# Reworking a minibinder against phosphoglycolate phosphatase

The binder covers a patch of phosphoglycolate phosphatase from Pseudomonadota where a proline-histidine-proline stretch lies beside a helix. Proline, leucine and alanine offer nonpolar surface, while a glutamate and an arginine supply charge.

Target sequence: MPYRAVLFDLDGTLIDTATDMLLTLRQLADEHQQPHNINIADYRGFITHGSAALIESIFGQPPKVERDRLQQRYLKLYQQNLNQNTHLFEGVGDLLNHLNAAAIPWGIVTNKPGWLAKPIVAHLPELSASQVLICADEVGHSKPHPEPIHQALKVVQVKAQDTLYLGDAESDVLAAHAAGTKSAVALWGYLHDHDQPEHWRAHHSFNNPHELLALFQAK

Starting binder, 68 residues: MNVDELTPEEQRRELAARLEERLDDGETAFSLIDWRLLLAVAEPGSPVFDAMAAGDVDALRAWIEENR

From the binder's second helix, Leu32, Trp35 and Leu39 rest on this patch, with Trp35 covering target Pro144, His145 and Pro146. The third helix contributes Phe49 and Ala53, and binder Asp4 and Arg36 form salt bridges. All structures here, and every verdict on whether a swap helps, hurts or preserves binding, are computed rather than measured. Each variant is built on and compared with the incumbent, the best design so far.

## Leu39 to Val and Ala53 to Arg

With Leu39 to Val and Ala53 to Arg, engagement with the target likely fades. In the incumbent, Leu39 lies against target Leu174 and His177, and Ala53 makes a backbone hydrogen bond to target His145. The variant has no reliable pose. Valine may fall short, or arginine may crowd the histidine, but the two effects can't be separated.

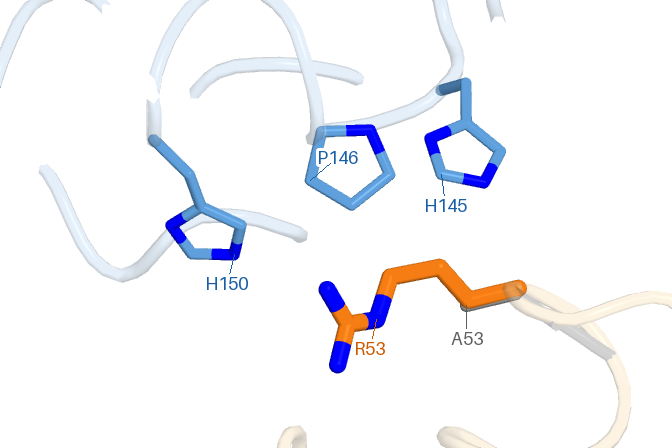
Ala53 to Arg, overlaid on the earlier pose, with the old side chain gray, the new one orange, and target His145, Pro146 and His150 blue. Throughout, dashed lines are the polar contacts of just the one model drawn; the text counts only contacts that most of the models share.

## Asp4 to Asn and Leu39 to Met

The variant with Asp4 to Asn and Leu39 to Met is predicted to engage less strongly than the incumbent. Asparagine lacks the charge that pairs Asp4 with target Arg201, and methionine puts a more flexible chain where leucine meets target Leu174 and His177. Either could matter, and the new contacts are uncertain.

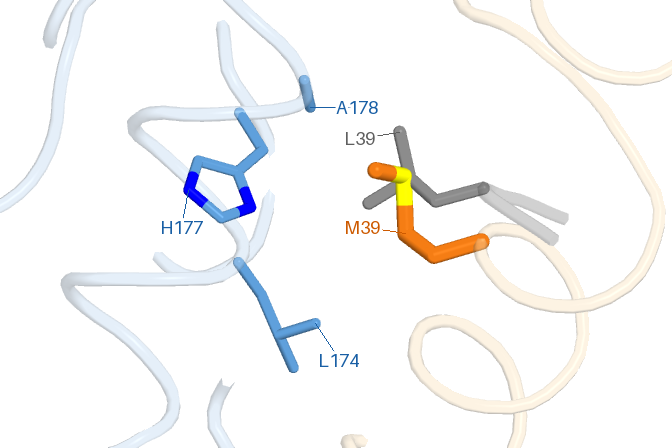
Leu39 to Met, with target Leu174, His177 and Ala178.

## Asp4 to Glu

Carrying Asp4 to Glu, the design probably binds about as well as the incumbent. Glutamate keeps the negative charge, so it might still pair with target Arg201, though no dependable pose confirms that. The starting design stays in place.

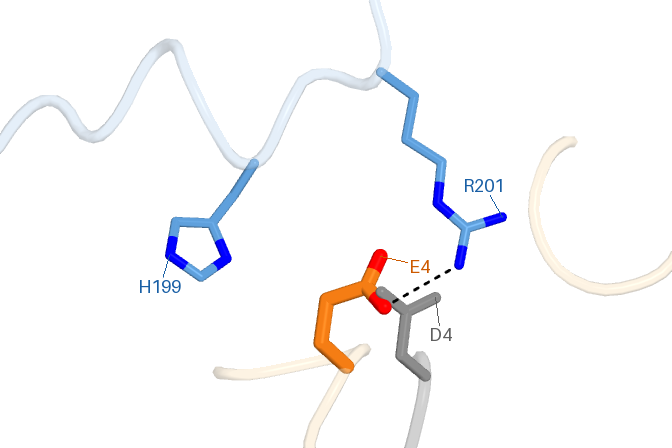
Asp4 to Glu, with target His199 and Arg201.

## Arg36 to Gln and Phe49 to Trp

With Arg36 to Gln and Phe49 to Trp, predicted affinity falls. Neutral glutamine cannot reproduce the salt bridge from Arg36 to target Glu170, and tryptophan may be too bulky where Phe49 meets target Ala178. Both are inferences, since the variant's placement is unresolved.

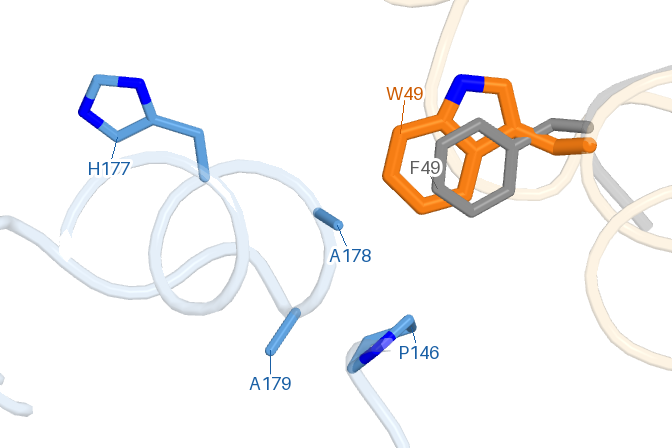
Phe49 to Trp, overlaid on the earlier pose, with target Pro146, His177, Ala178 and Ala179.

## Arg36 to Tyr and Ala53 to Lys

Engagement likely weakens with Arg36 to Tyr and Ala53 to Lys. The charge facing target Glu170 is again removed, and a long cationic chain replaces the methyl group near target His145. No trustworthy pose emerges, and either swap could be responsible.

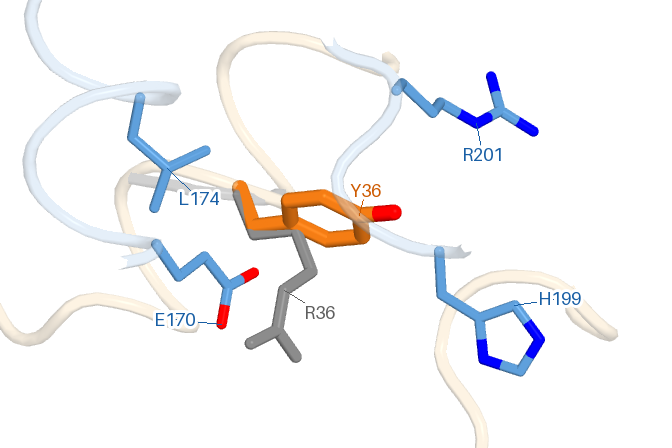
Arg36 to Tyr, overlaid on the earlier pose, with target Glu170, Leu174, His199 and Arg201.

## Ala29 to Asp

The Ala29 to Asp variant is expected to engage the target more strongly than the incumbent. Ala29 sits in a binder loop with no consistent target contact, whereas aspartate just grazes target His141. A carboxylate near a histidine could offer some polar attraction, but so light a touch hardly explains the gain. Asp29 is carried forward.

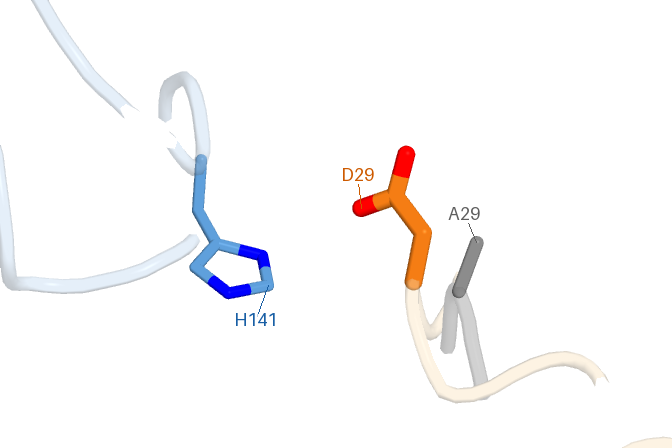
Ala29 to Asp, with target His141.

## Leu32 to Arg

Carrying Leu32 to Arg, the design is probably a far weaker binder than the incumbent. Leu32 nestles among target Pro144, Glu170, Ser171 and Leu174. Arginine might look like a partner for that glutamate, but the variant finds no convincing pose. Plausibly the site needs a compact nonpolar group and cannot accommodate a long, charged one.

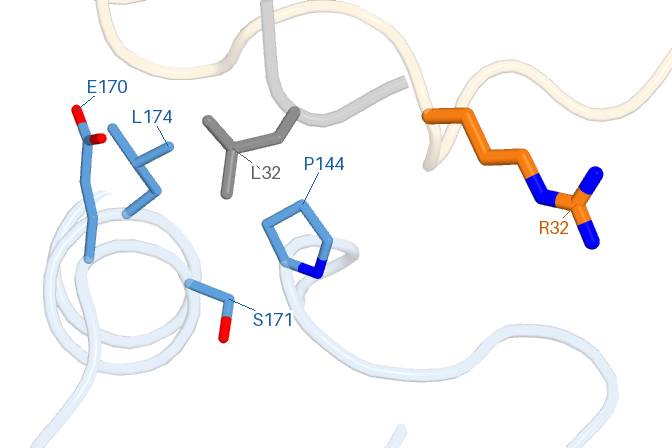
Leu32 to Arg, overlaid on the earlier pose, with target Pro144, Glu170, Ser171 and Leu174.

## Leu39 to Ile

With Leu39 to Ile, computed affinity falls sharply. Leucine's packing against target Leu174 and His177 gives way to an uncertain arrangement. Isoleucine is the same size and also greasy, so shape is the likely issue: it branches closer to the backbone. The earlier valine and methionine variants fit a preference for leucine, though each had a second swap.

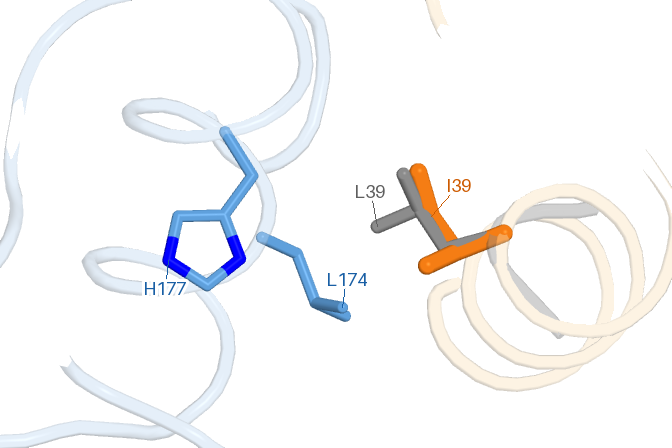
Leu39 to Ile, overlaid on the earlier pose, with target Leu174 and His177.

## Phe49 to Tyr

The Phe49 to Tyr variant's engagement likely fades a great deal. Phenylalanine rests on target Ala178, while the tyrosine version cannot be placed reliably. The only addition is a hydroxyl, which may lack room or a hydrogen-bonding partner against this nonpolar spot.

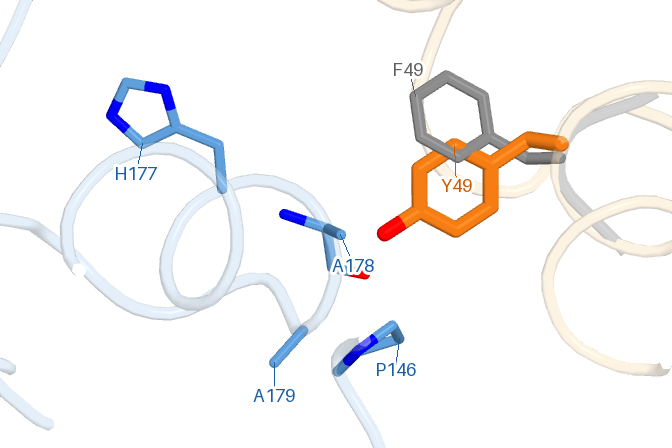
Phe49 to Tyr, overlaid on the earlier pose, with target Pro146, His177, Ala178 and Ala179.

## Arg36 to Lys and Phe49 to Tyr

The variant combining Arg36 to Lys and Phe49 to Tyr is predicted to engage far less strongly than the incumbent. Lysine keeps a positive charge for target Glu170, with shorter reach, but whether the bridge survives is unclear. Tyrosine in place of the ring on target Ala178 is already very costly alone, so this says little about lysine.

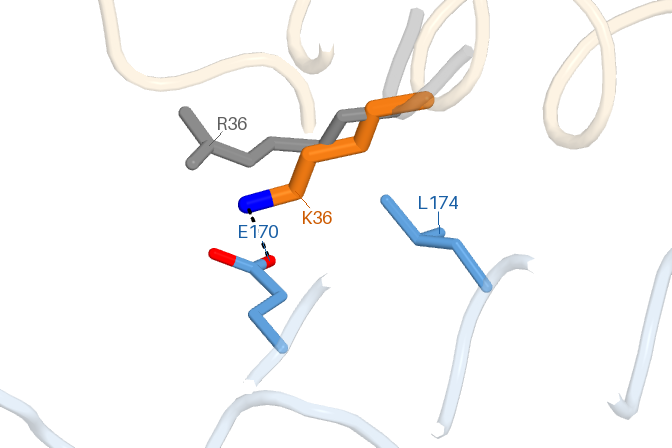
Arg36 to Lys, with target Glu170 and Leu174.

## Pro44 to Ser

Carrying Pro44 to Ser, the binder is probably much weaker than the incumbent. Pro44 only brushes target His177, and the variant has no settled pose, so contacts don't account for a loss this large. Proline restricts the backbone and may hold the loop between the second and third helices in a useful shape.

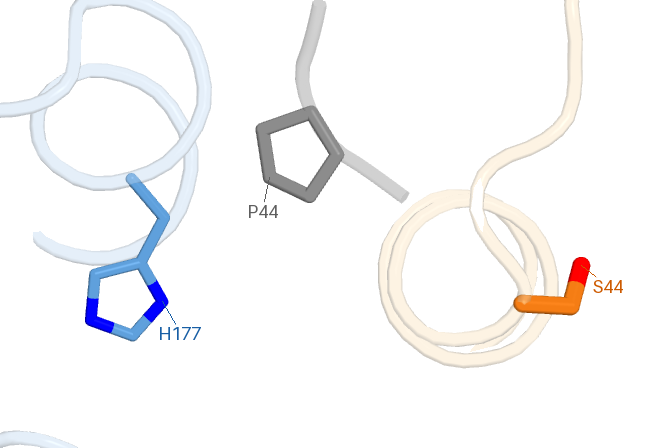
Pro44 to Ser, overlaid on the earlier pose, with target His177.

## Ala53 to Val

With Ala53 to Val, predicted affinity rises substantially. The backbone hydrogen bond to target His145 remains, and valine adds packing against target Pro146. Its two extra carbons seem to reach the proline ring, without the length or charge of the arginine and lysine in the earlier double swaps. Val53 joins Asp29 in the incumbent.

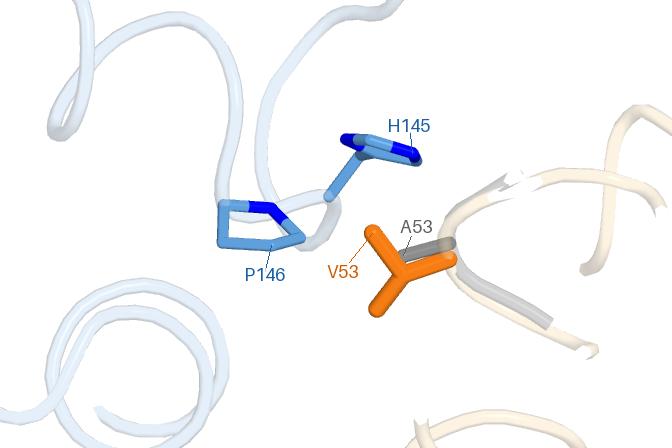
Ala53 to Val, with target His145 and Pro146.

## Phe49 to Ile

The Phe49 to Ile variant's engagement likely drops steeply. Where phenylalanine sits against target Ala178, isoleucine scarcely reaches it. Binder Leu39 picks up contact with that alanine, but apparently does not compensate. Hydrophobicity alone seems insufficient without the ring's reach and flat shape.

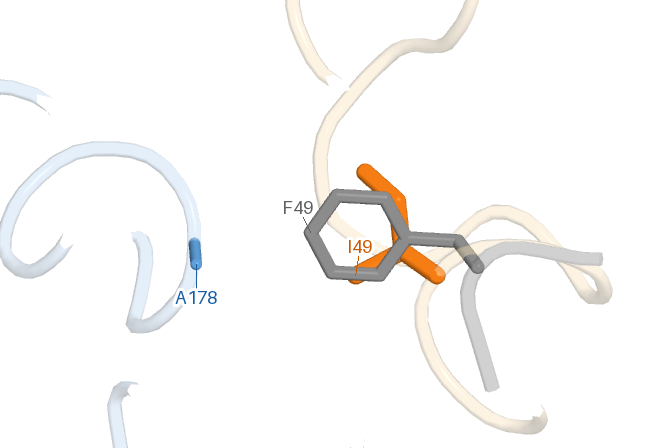
Phe49 to Ile, with target Ala178.

## Arg36 to Tyr and Phe49 to Leu

The variant with Arg36 to Tyr and Phe49 to Leu is expected to engage much less strongly than the incumbent. It gives up both the charge paired with target Glu170 and the ring on target Ala178. Its binding geometry is uncertain, as is each swap's share of the loss.

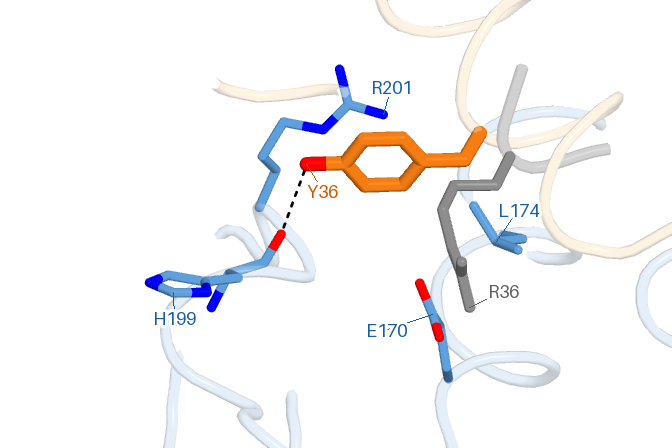
Arg36 to Tyr, with target Glu170, Leu174, His199 and Arg201.

## Leu32 to Ile and Met52 to Phe

Carrying Leu32 to Ile and Met52 to Phe, the design is probably a stronger binder than the incumbent. Isoleucine meets the same target residues as leucine: Pro144, Glu170, Ser171 and Leu174. Position 52, in the binder's third helix, has no persistent target contact before or after. The contacts leave the gain unexplained, though a subtly better fit or firmer packing within the binder is possible. Both swaps are kept.

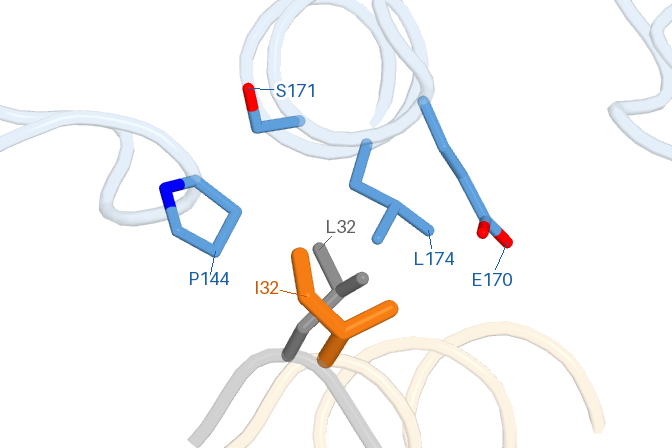
Leu32 to Ile, with target Pro144, Glu170, Ser171 and Leu174.

## Ala40 to Lys

With Ala40 to Lys, modelled affinity falls sharply. Alanine at this second-helix position makes no lasting target contact, but lysine brings a positive charge close to target Arg201. Repulsion is the likely cause, and the incumbent stands.

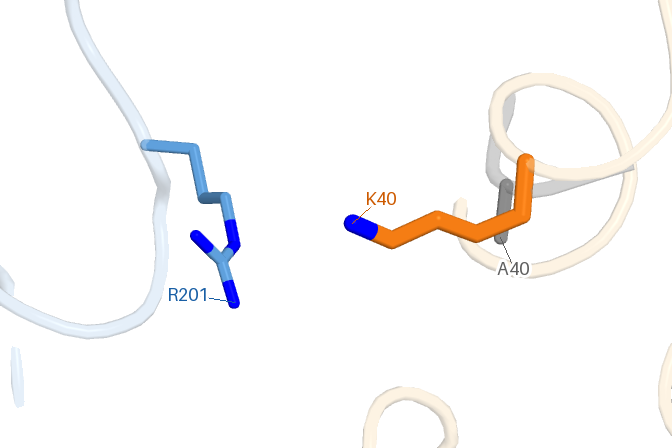
Ala40 to Lys, with target Arg201.

## What this target wants from a binder

The best design overall carries Ala29 to Asp, Leu32 to Ile, Met52 to Phe and Ala53 to Val. It is predicted to bind far better than the start, with a confidently modelled interface.

Final sequence: MNVDELTPEEQRRELAARLEERLDDGETDFSIIDWRLLLAVAEPGSPVFDAFVAGDVDALRAWIEENR

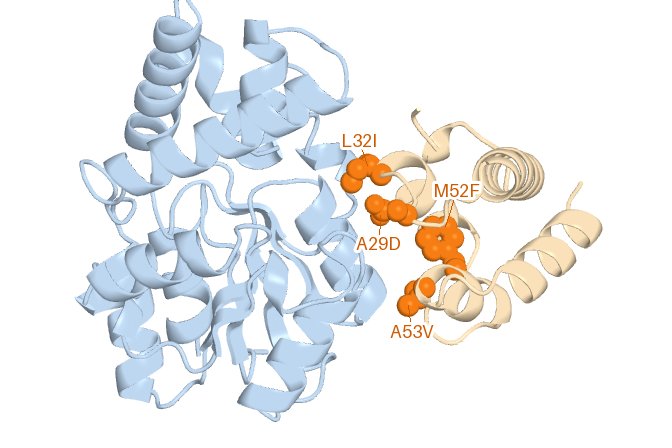
The final complex, with the target pale blue, the binder pale orange and side chains that differ from the start as orange spheres.

The predictions favor a closely fitted nonpolar core. That means isoleucine or leucine at binder position 32, leucine at 39 against target Leu174 and His177, phenylalanine at 49 on target Ala178, and valine at 53 against target His145 and Pro146. Binder Trp35 spans target Pro144 through Pro146 and reaches Ala178, though no variant tests it. Proline is favored at binder position 44, and Phe52 is supported only together with Ile32.

Around that core, the favored designs match the target's charges, with an acid at binder position 4 for target Arg201 and arginine at 36 for target Glu170, although Arg36 is never swapped alone. Aspartate is preferred over alanine at 29, near target His141. The predictions argue against arginine at 32, lysine at 40 and serine at 44, and against seemingly mild swaps such as isoleucine at 39 or tyrosine or isoleucine at 49.